# Shaping a nanobody against a URI domain endonuclease

The surface this nanobody covers is mostly helical, with a short stretch of strand and a loop completing the site. It mixes tryptophans and smaller nonpolar side chains with charged and polar ones. It belongs to the target, a putative endonuclease from Alphaproteobacteria that contains a URI domain.

Target sequence: MEREKQGGWVYIMADRYRGTIYVGSTADLAFRMTQHRKGQGSKFCAEYGLTRLVWMELLPTMQEAMDQEKCVKRWRREWKFALIEKGNPNWCDLFDNILN

Starting nanobody: QVQLVESGGGLVQAGGSLRLSCAASGFTDGIFIMGWYRQAPGKQRELVAAIDRDGNTQYADFVEGRFTISRGNAKNTVYLQMNSLSVEDTAVYYCATYVLLTPPRTRVYWGQGTQVTVSS

Predicted starting complex, target first:
């Protein structure tokens, strides 16, 4: 499937500005975001209503994306906030940016 | 050109100490976090310790006060002082730097790793 040839994505979901966040990785960001919006992405995101995509980055391989996810997931909240806010200071939902 | 130069690994007895160092060069600015990750055979790479530009630190739970991360006098140098080592600490230790580039881009750079082996 062509999705597997796009490398891998690491991303952060949130419910609101500086709210609850979830770090994940996927080979197909658009499909994964659709799952999250339907409450089928993860139990954590579904339970806490994390539907806003606030940060993402494409890496050359899925293994690199998974490794990056594990690194970032354990970071202090303040470091994750700085990561998001460098390019998305208002925590806007970036979902429409990935549909193009 | 970015480089990460790691040193300080080796063989040490359980209960002993080791000091890892990592010098990052080729960065003009933008280093956000420097830190250490480790990977034992057959296991996933995991955070050990990290430090930001302001000196705030984060340690993995398993460190339990045994390791200390610090910045060196030289810009972009980080040390990991590892005390009370046990066999479970045996792994390849990787230096990592996380850089905030021009938005929306970020980048993590990894060293080649240094082996730490703790014998009982």
């Amino acid at each position: 499937m062509e999705r597997e040839k796009q490398g891998g994505w690491v991303y952060i979901m949130a419910d609101r500005y500086r709210g609850t966040i979830y770090v994940g990785s996927t080979a197909d960001l658009a499909f994964r975001m659709t799952q999250h919006r339907k409450g089928q992405g993860s139990k954590f995101c579904a339970e806490y209503g994390l539907t806003r995509l606030v940060w993402m980055e494409l890496l050359p391989t899925m293994q690199e994306a998974m490794d990056q996810e594990k690194c970032v997931k354990r970071w202090r909240r303040e470091w994750k906030f700085a990561l998001i806010e460098k390019g998305n200071p208002n925590w806007c939902d970036l979902f429409d940016n990935i549909l193009n | 050109q970015v480089q990460l130069v790691e040193s300080g690994g080796g063989l040490v007895q359980a209960g002993g100490s080791l000091r890892l160092s990592c010098a990052a060069s080729g960065f003009t600015d933008g280093i956000f976090i420097m830190g250490w990750y480790r990977q034992a055979p057959g296991k996933q790479r995991e955070l050990v310790a990290a430090i930001d530009r302001d000196g705030n630190t984060q340690y993995a739970d398993f460190v339990e006060g045994r390791f200390t991360i610090s910045r060196g006098n030289a810009k972009n140098t980080v040390y990991l002082q590892m005390n009370s080592l046990s066999v479970e600490d045996t792994a390849v230790y990787y230096c990592a730097t996380y850089v905030l580039l021009t938005p929306p881009r970020t980048r993590v750079y990894w060293g080649q790793g240094t082996q730490v082996t703790v014998s009982s």

Every structure and binding outcome here comes from computation, and none from measurement. Residues are numbered sequentially along each chain, without an antibody numbering scheme. Each step makes its replacements in the best design so far, within the nanobody's binding loops, CDR1, CDR2 and CDR3.

Step 1. The replacement is V to R at position 108 in CDR3, where valine only grazes the target's Q68. Predicted binding is stronger, and the arginine is carried forward. It makes only light contact with Q68 and C71. Elsewhere, the binder's F32, Y98 and R105 gain contact with the target's W75, C71 and E57 respectively, while its Y37 leaves C71 and its T106 leaves L83. The arginine's own contacts do not explain the gain, which may reflect this wider resettling.

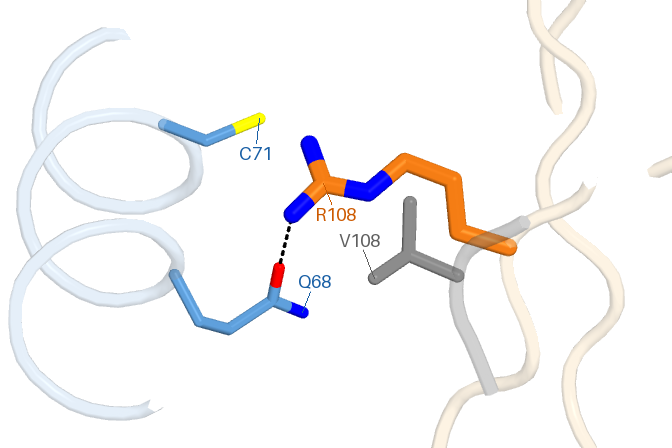
V to R at position 108, with the old side chain in gray, the new one in orange and the target's Q68 and C71 in blue. Dashes in these pictures mark polar contacts in a single prediction; the description keeps to bonds found in a majority of the models.

Step 2. Neighbors in CDR3 change together: R to M at position 105 and T to L at position 106. The arginine rests against the target's E57, and the threonine hydrogen bonds to E57 and Q68. The pair ranks higher, and both are kept. M105 still lies against E57, while L106 bonds to E57 and Q68 through backbone hydrogen bonds and presses against the target's Q68 and W75. Extra nonpolar contact plausibly helps, though neither replacement is tested alone.

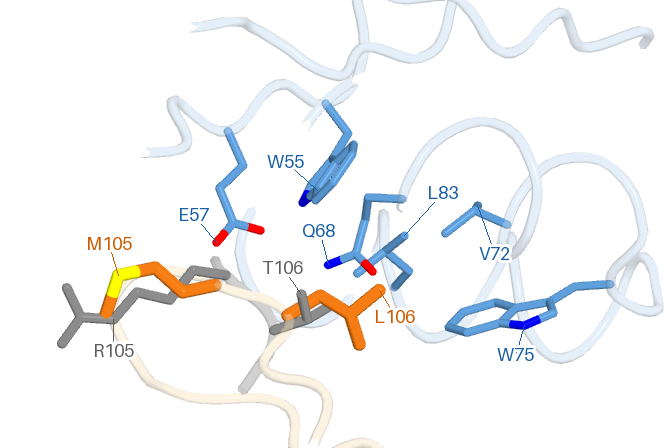
R to M at position 105 and T to L at position 106, with target residues including E57, Q68 and W75.

Step 3. Next comes Y to F at position 98, a CDR3 residue whose ring lies against the target's W75. The result is a large predicted gain, and this becomes the best design so far. F98 touches both C71 and W75, and the binder's R108 now settles against the target's D67 and Q68, hydrogen bonding to the latter. Phenylalanine is tyrosine without its hydroxyl, so that polar group was probably a poor fit in these nonpolar surroundings.

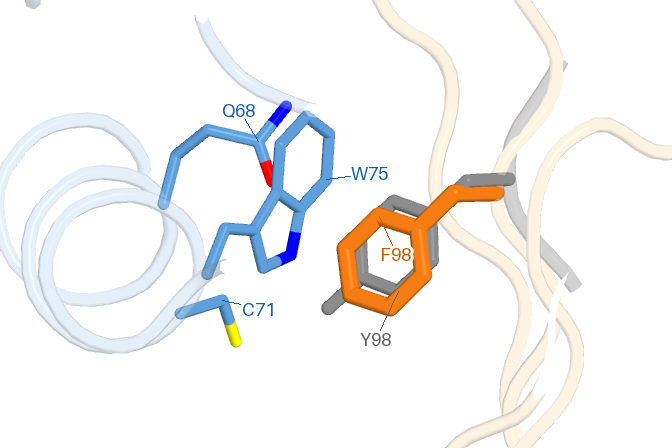
Y to F at position 98, beside the target's Q68, C71 and W75.

Step 4. This step pairs P to L at position 104 with L to I at position 106. The proline lies along the target's strand from W55 to E57, with a backbone hydrogen bond to W55, and the leucine touches Q68, W75 and L83. Predicted binding is far weaker, so both are dropped. L104 only skims the strand, while I106 keeps its backbone bonds and W75 contact but trades packing against Q68 and L83 for W55. Either a looser hold on the strand or isoleucine's branching near the backbone could contribute.

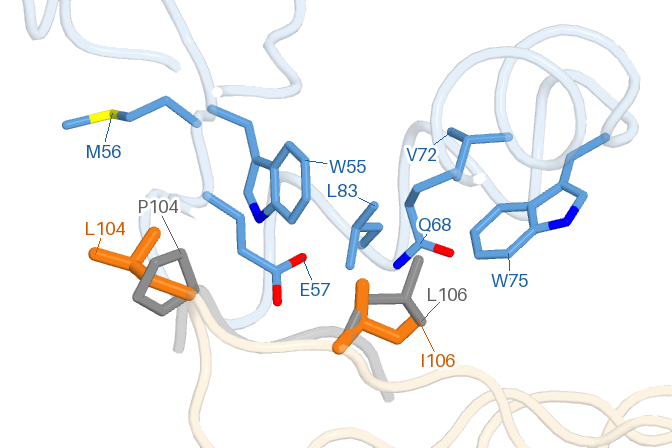
P to L at position 104 and L to I at position 106, with target residues including W55, M56, E57, Q68 and W75.

Step 5. A charge is reversed with R to E at position 108, where arginine contacts the target's D67 and Q68. The design ranks about the same, and arginine stays. Glutamate loses the packing but still hydrogen bonds to Q68, which suggests that a positive charge is not essential here, even beside the acidic D67.

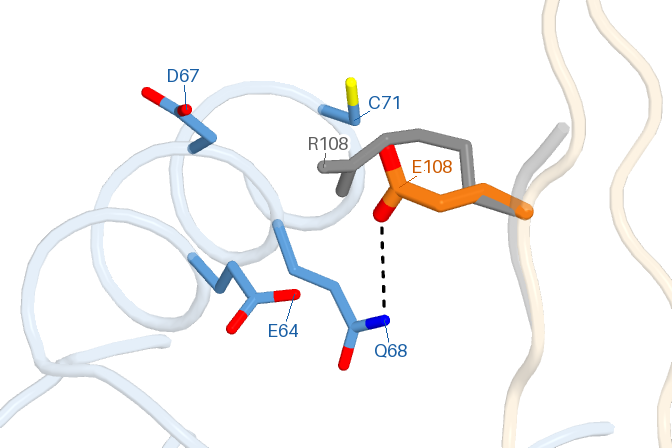
R to E at position 108, near the target's E64, D67, Q68 and C71.

Step 6. The replacements are N to G at position 56 in CDR2 and L to D at position 106. The asparagine leans on the target's R76, and the leucine on Q68, W75 and L83. The pair ranks far lower and is set aside. No reliable bound arrangement emerges, so there are no new contacts to read. Burying a charge where leucine sat is a likely cost, but the flexible glycine may share responsibility.

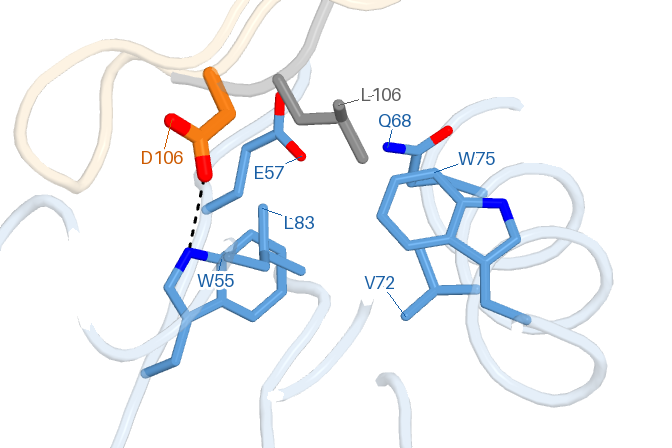
L to D at position 106, with target residues including Q68, V72, W75 and L83.

Step 7. CDR2 receives D to H at position 52 and T to E at position 57. The aspartate touches and hydrogen bonds to the target's W79, and the threonine has a backbone hydrogen bond to R76. This design is predicted to bind much more weakly and is not kept. The new glutamate preserves the backbone bond, but H52 touches W79 without a hydrogen bond, and the binder's F32 also slips off W79. A poorer grip on that tryptophan is a reasonable explanation, although the two replacements cannot be separated.

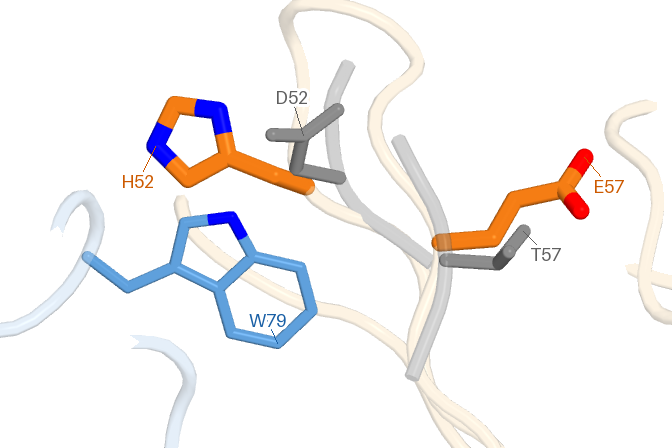
D to H at position 52 and T to E at position 57, with the target's W79.

Step 8. Here I to W at position 51 accompanies P to E at position 103. The isoleucine, in CDR2, hardly reaches the target's W79, while the proline, in CDR3, sits against K86 and G87. The combination is expected to hurt and is left behind. W51 remains marginal to the interface, and E103 finds no lasting partner. The lost proline contacts may account for this, or the bulky tryptophan may disturb the nanobody itself.

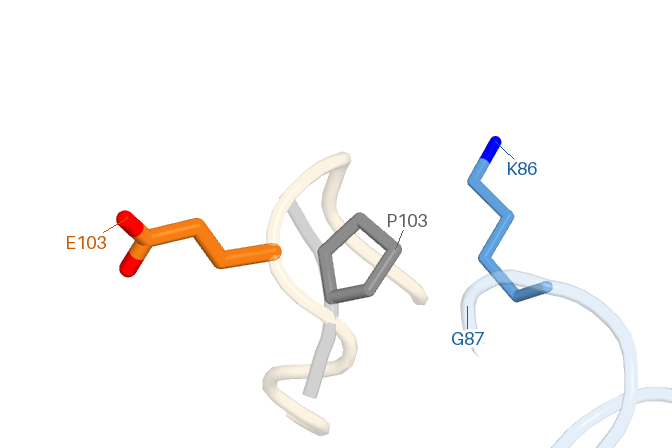
P to E at position 103, near the target's K86 and G87.

Step 9. Two side chains become their isomers: I to L at position 51 and L to I at position 100. The first lies at the fringe of the target's W79. The second, in CDR3, contacts L83 and K86, with a backbone hydrogen bond to K86. Predicted binding is essentially unchanged, and neither is adopted. L51 stays peripheral, and I100 loses the hydrogen bond but retains the packing, which may be what matters most there.

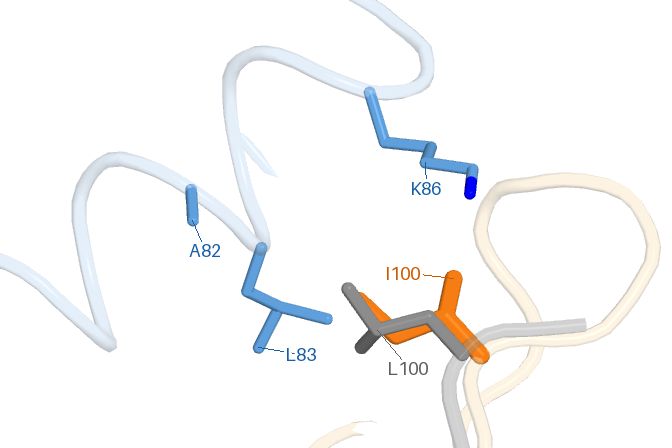
L to I at position 100, beside the target's A82, L83 and K86.

Step 10. This step combines F to V at position 98 with R to S at position 108. The phenylalanine covers the target's C71 and W75, and the arginine meets D67 and Q68. A large predicted loss follows, and both are discarded. V98 reaches only W75, S108 scarcely meets Q68, and the binder's Y37 and P103 lose contacts too. Shrinking both side chains probably leaves the helix around the target's C71 poorly covered.

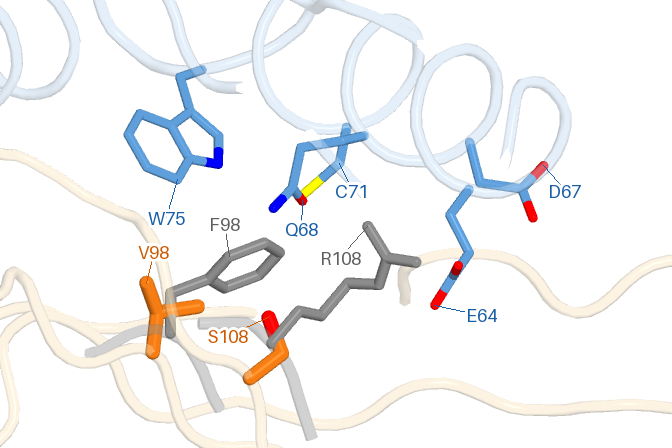
F to V at position 98 and R to S at position 108, with target residues including D67, Q68, C71 and W75.

Step 11. The sole replacement is L to Y at position 106, where leucine nestles among the target's Q68, W75 and L83. It ranks far lower, so leucine remains. The complex cannot be modelled with confidence, but a plausible reading is that a large ring with a polar tip suits this space poorly.

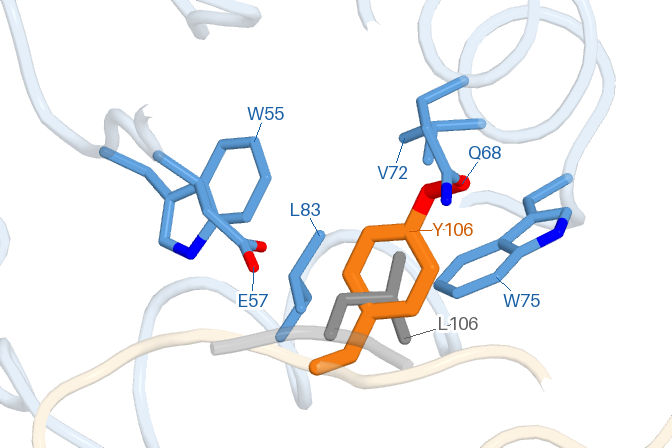
L to Y at position 106, with target residues including Q68, V72, W75 and L83.

Step 12. In CDR1, F to L at position 32 replaces a ring that spans the target's W75, W79 and A82. Predicted binding is much weaker, and phenylalanine is retained. Leucine holds on to W75 alone. Since both side chains are nonpolar, the ring's size and flat shape seem to make the difference.

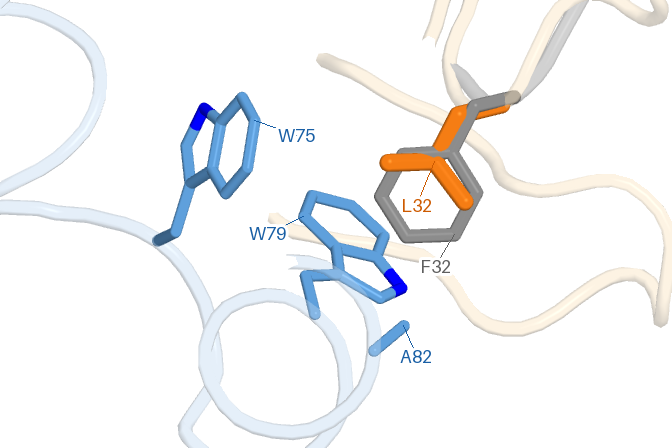
F to L at position 32, beside the target's W75, W79 and A82.

Step 13. The replacement is P to I at position 104, where proline follows the target's strand from W55 to E57. The ranking hardly moves, and proline stays. Isoleucine loses the backbone bond to W55 and only brushes M56, E57 and G87, but the binder's R107 gains a salt bridge to E57 and contact with L59, perhaps compensating. As in step 4, the binder's F32 shifts from W79 to L83 and its L100 leaves L83. That these shifts are tolerated here hints that I106 was the greater problem there.

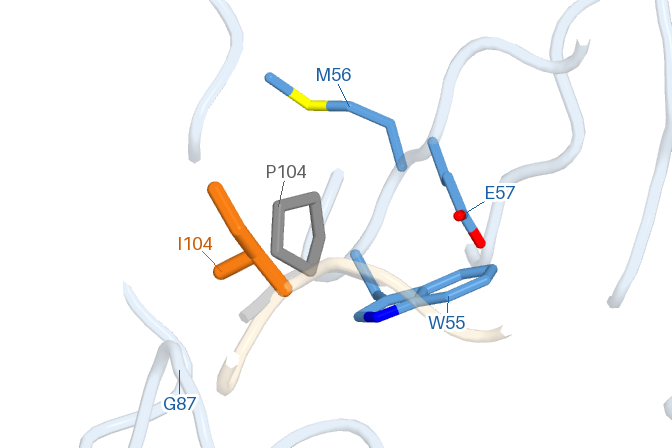
P to I at position 104, near the target's W55, M56, E57 and G87.

Step 14. Now L to F at position 100 joins R to I at position 108. The leucine rests on the target's L83 and K86, and the arginine on D67 and Q68. There is no clear predicted gain or loss, so the best design so far stands. F100 keeps the packing without the backbone bond to K86, I108 lies against Q68 and C71, and the binder's R107 again pairs with the target's E57. Both positions appear adaptable, though opposing effects could be cancelling.

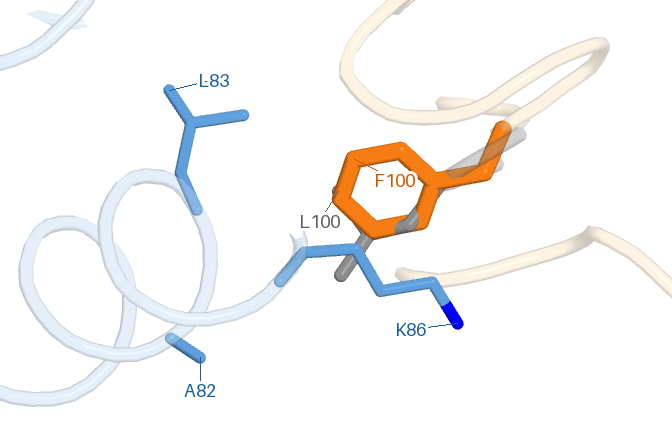
L to F at position 100, beside the target's A82, L83 and K86.

Step 15. This step makes I to V at position 51, at the edge of the target's W79, and L to Y at position 106, among Q68, W75 and L83. The design is predicted to bind far more weakly and is dropped. V51 remains peripheral. Y106 hydrogen bonds to Q68 and touches Q68, V72 and L83, but lacks leucine's backbone bonds and W75 contact. Together with step 11, this points to tyrosine, which may push the loop out of place.

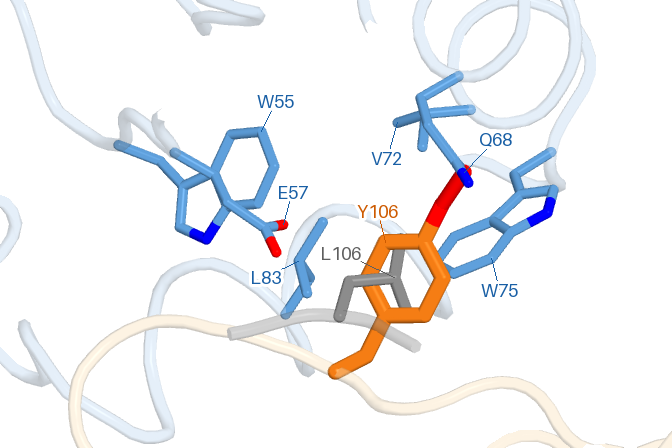
L to Y at position 106, with target residues including E57, Q68, V72, W75 and L83.

Step 16. CDR2 takes I to M at position 51 and Q to K at position 58. The isoleucine just brushes the target's W79. The glutamine contacts W75, R76 and W79 and hydrogen bonds to the backbone of R74 and R76. The pair is predicted to bind more tightly, and both are kept. M51 still makes little contact, while K58 lies against R76 and W79 without those hydrogen bonds. The contacts do not explain the gain, and neither replacement can be credited alone.

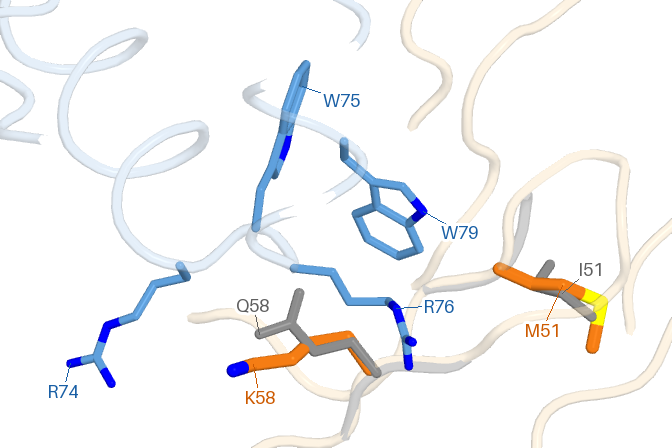
I to M at position 51 and Q to K at position 58, with the target's R74, W75, R76 and W79.

The best design overall is the one from step 16. It differs from the start by carrying M51, K58, F98, M105, L106 and R108, ranks far higher, and has a confidently predicted interface.

Final nanobody: QVQLVESGGGLVQAGGSLRLSCAASGFTDGIFIMGWYRQAPGKQRELVAAMDRDGNTKYADFVEGRFTISRGNAKNTVYLQMNSLSVEDTAVYYCATFVLLTPPMLRRYWGQGTQVTVSS

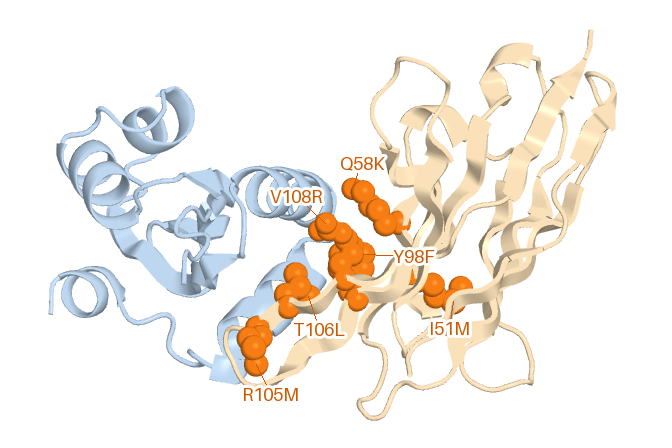
The whole final complex, with the target in pale blue, the binder in pale orange and the side chains that differ from the start as orange spheres.

Against this target, the predictions favor close, largely nonpolar cover of W75 and W79. On the binder, that means phenylalanine at positions 32 and 98 and leucine at 106, where backbone hydrogen bonds also tie CDR3 to the target's E57 and Q68. The binder's D52 supplies a hydrogen bond to W79 that looks worth preserving, as does the contact of its P103 with K86, and M51 and K58 are favored as a pair. The binder's I33, Y37, Q44, A50 and W110 also line the interface but are never varied.

There appears to be more freedom at binder position 100, which accepts several sizeable nonpolar side chains, at 104, which accepts proline or isoleucine, and at 108, which needs no particular charge. The predictions argue against leucine at 32 and tyrosine at 98 or 106. With less certainty, because the evidence comes from paired replacements, they also disfavor aspartate or isoleucine at 106, glutamate at 103, histidine at 52, and shrinking 98 and 108 together.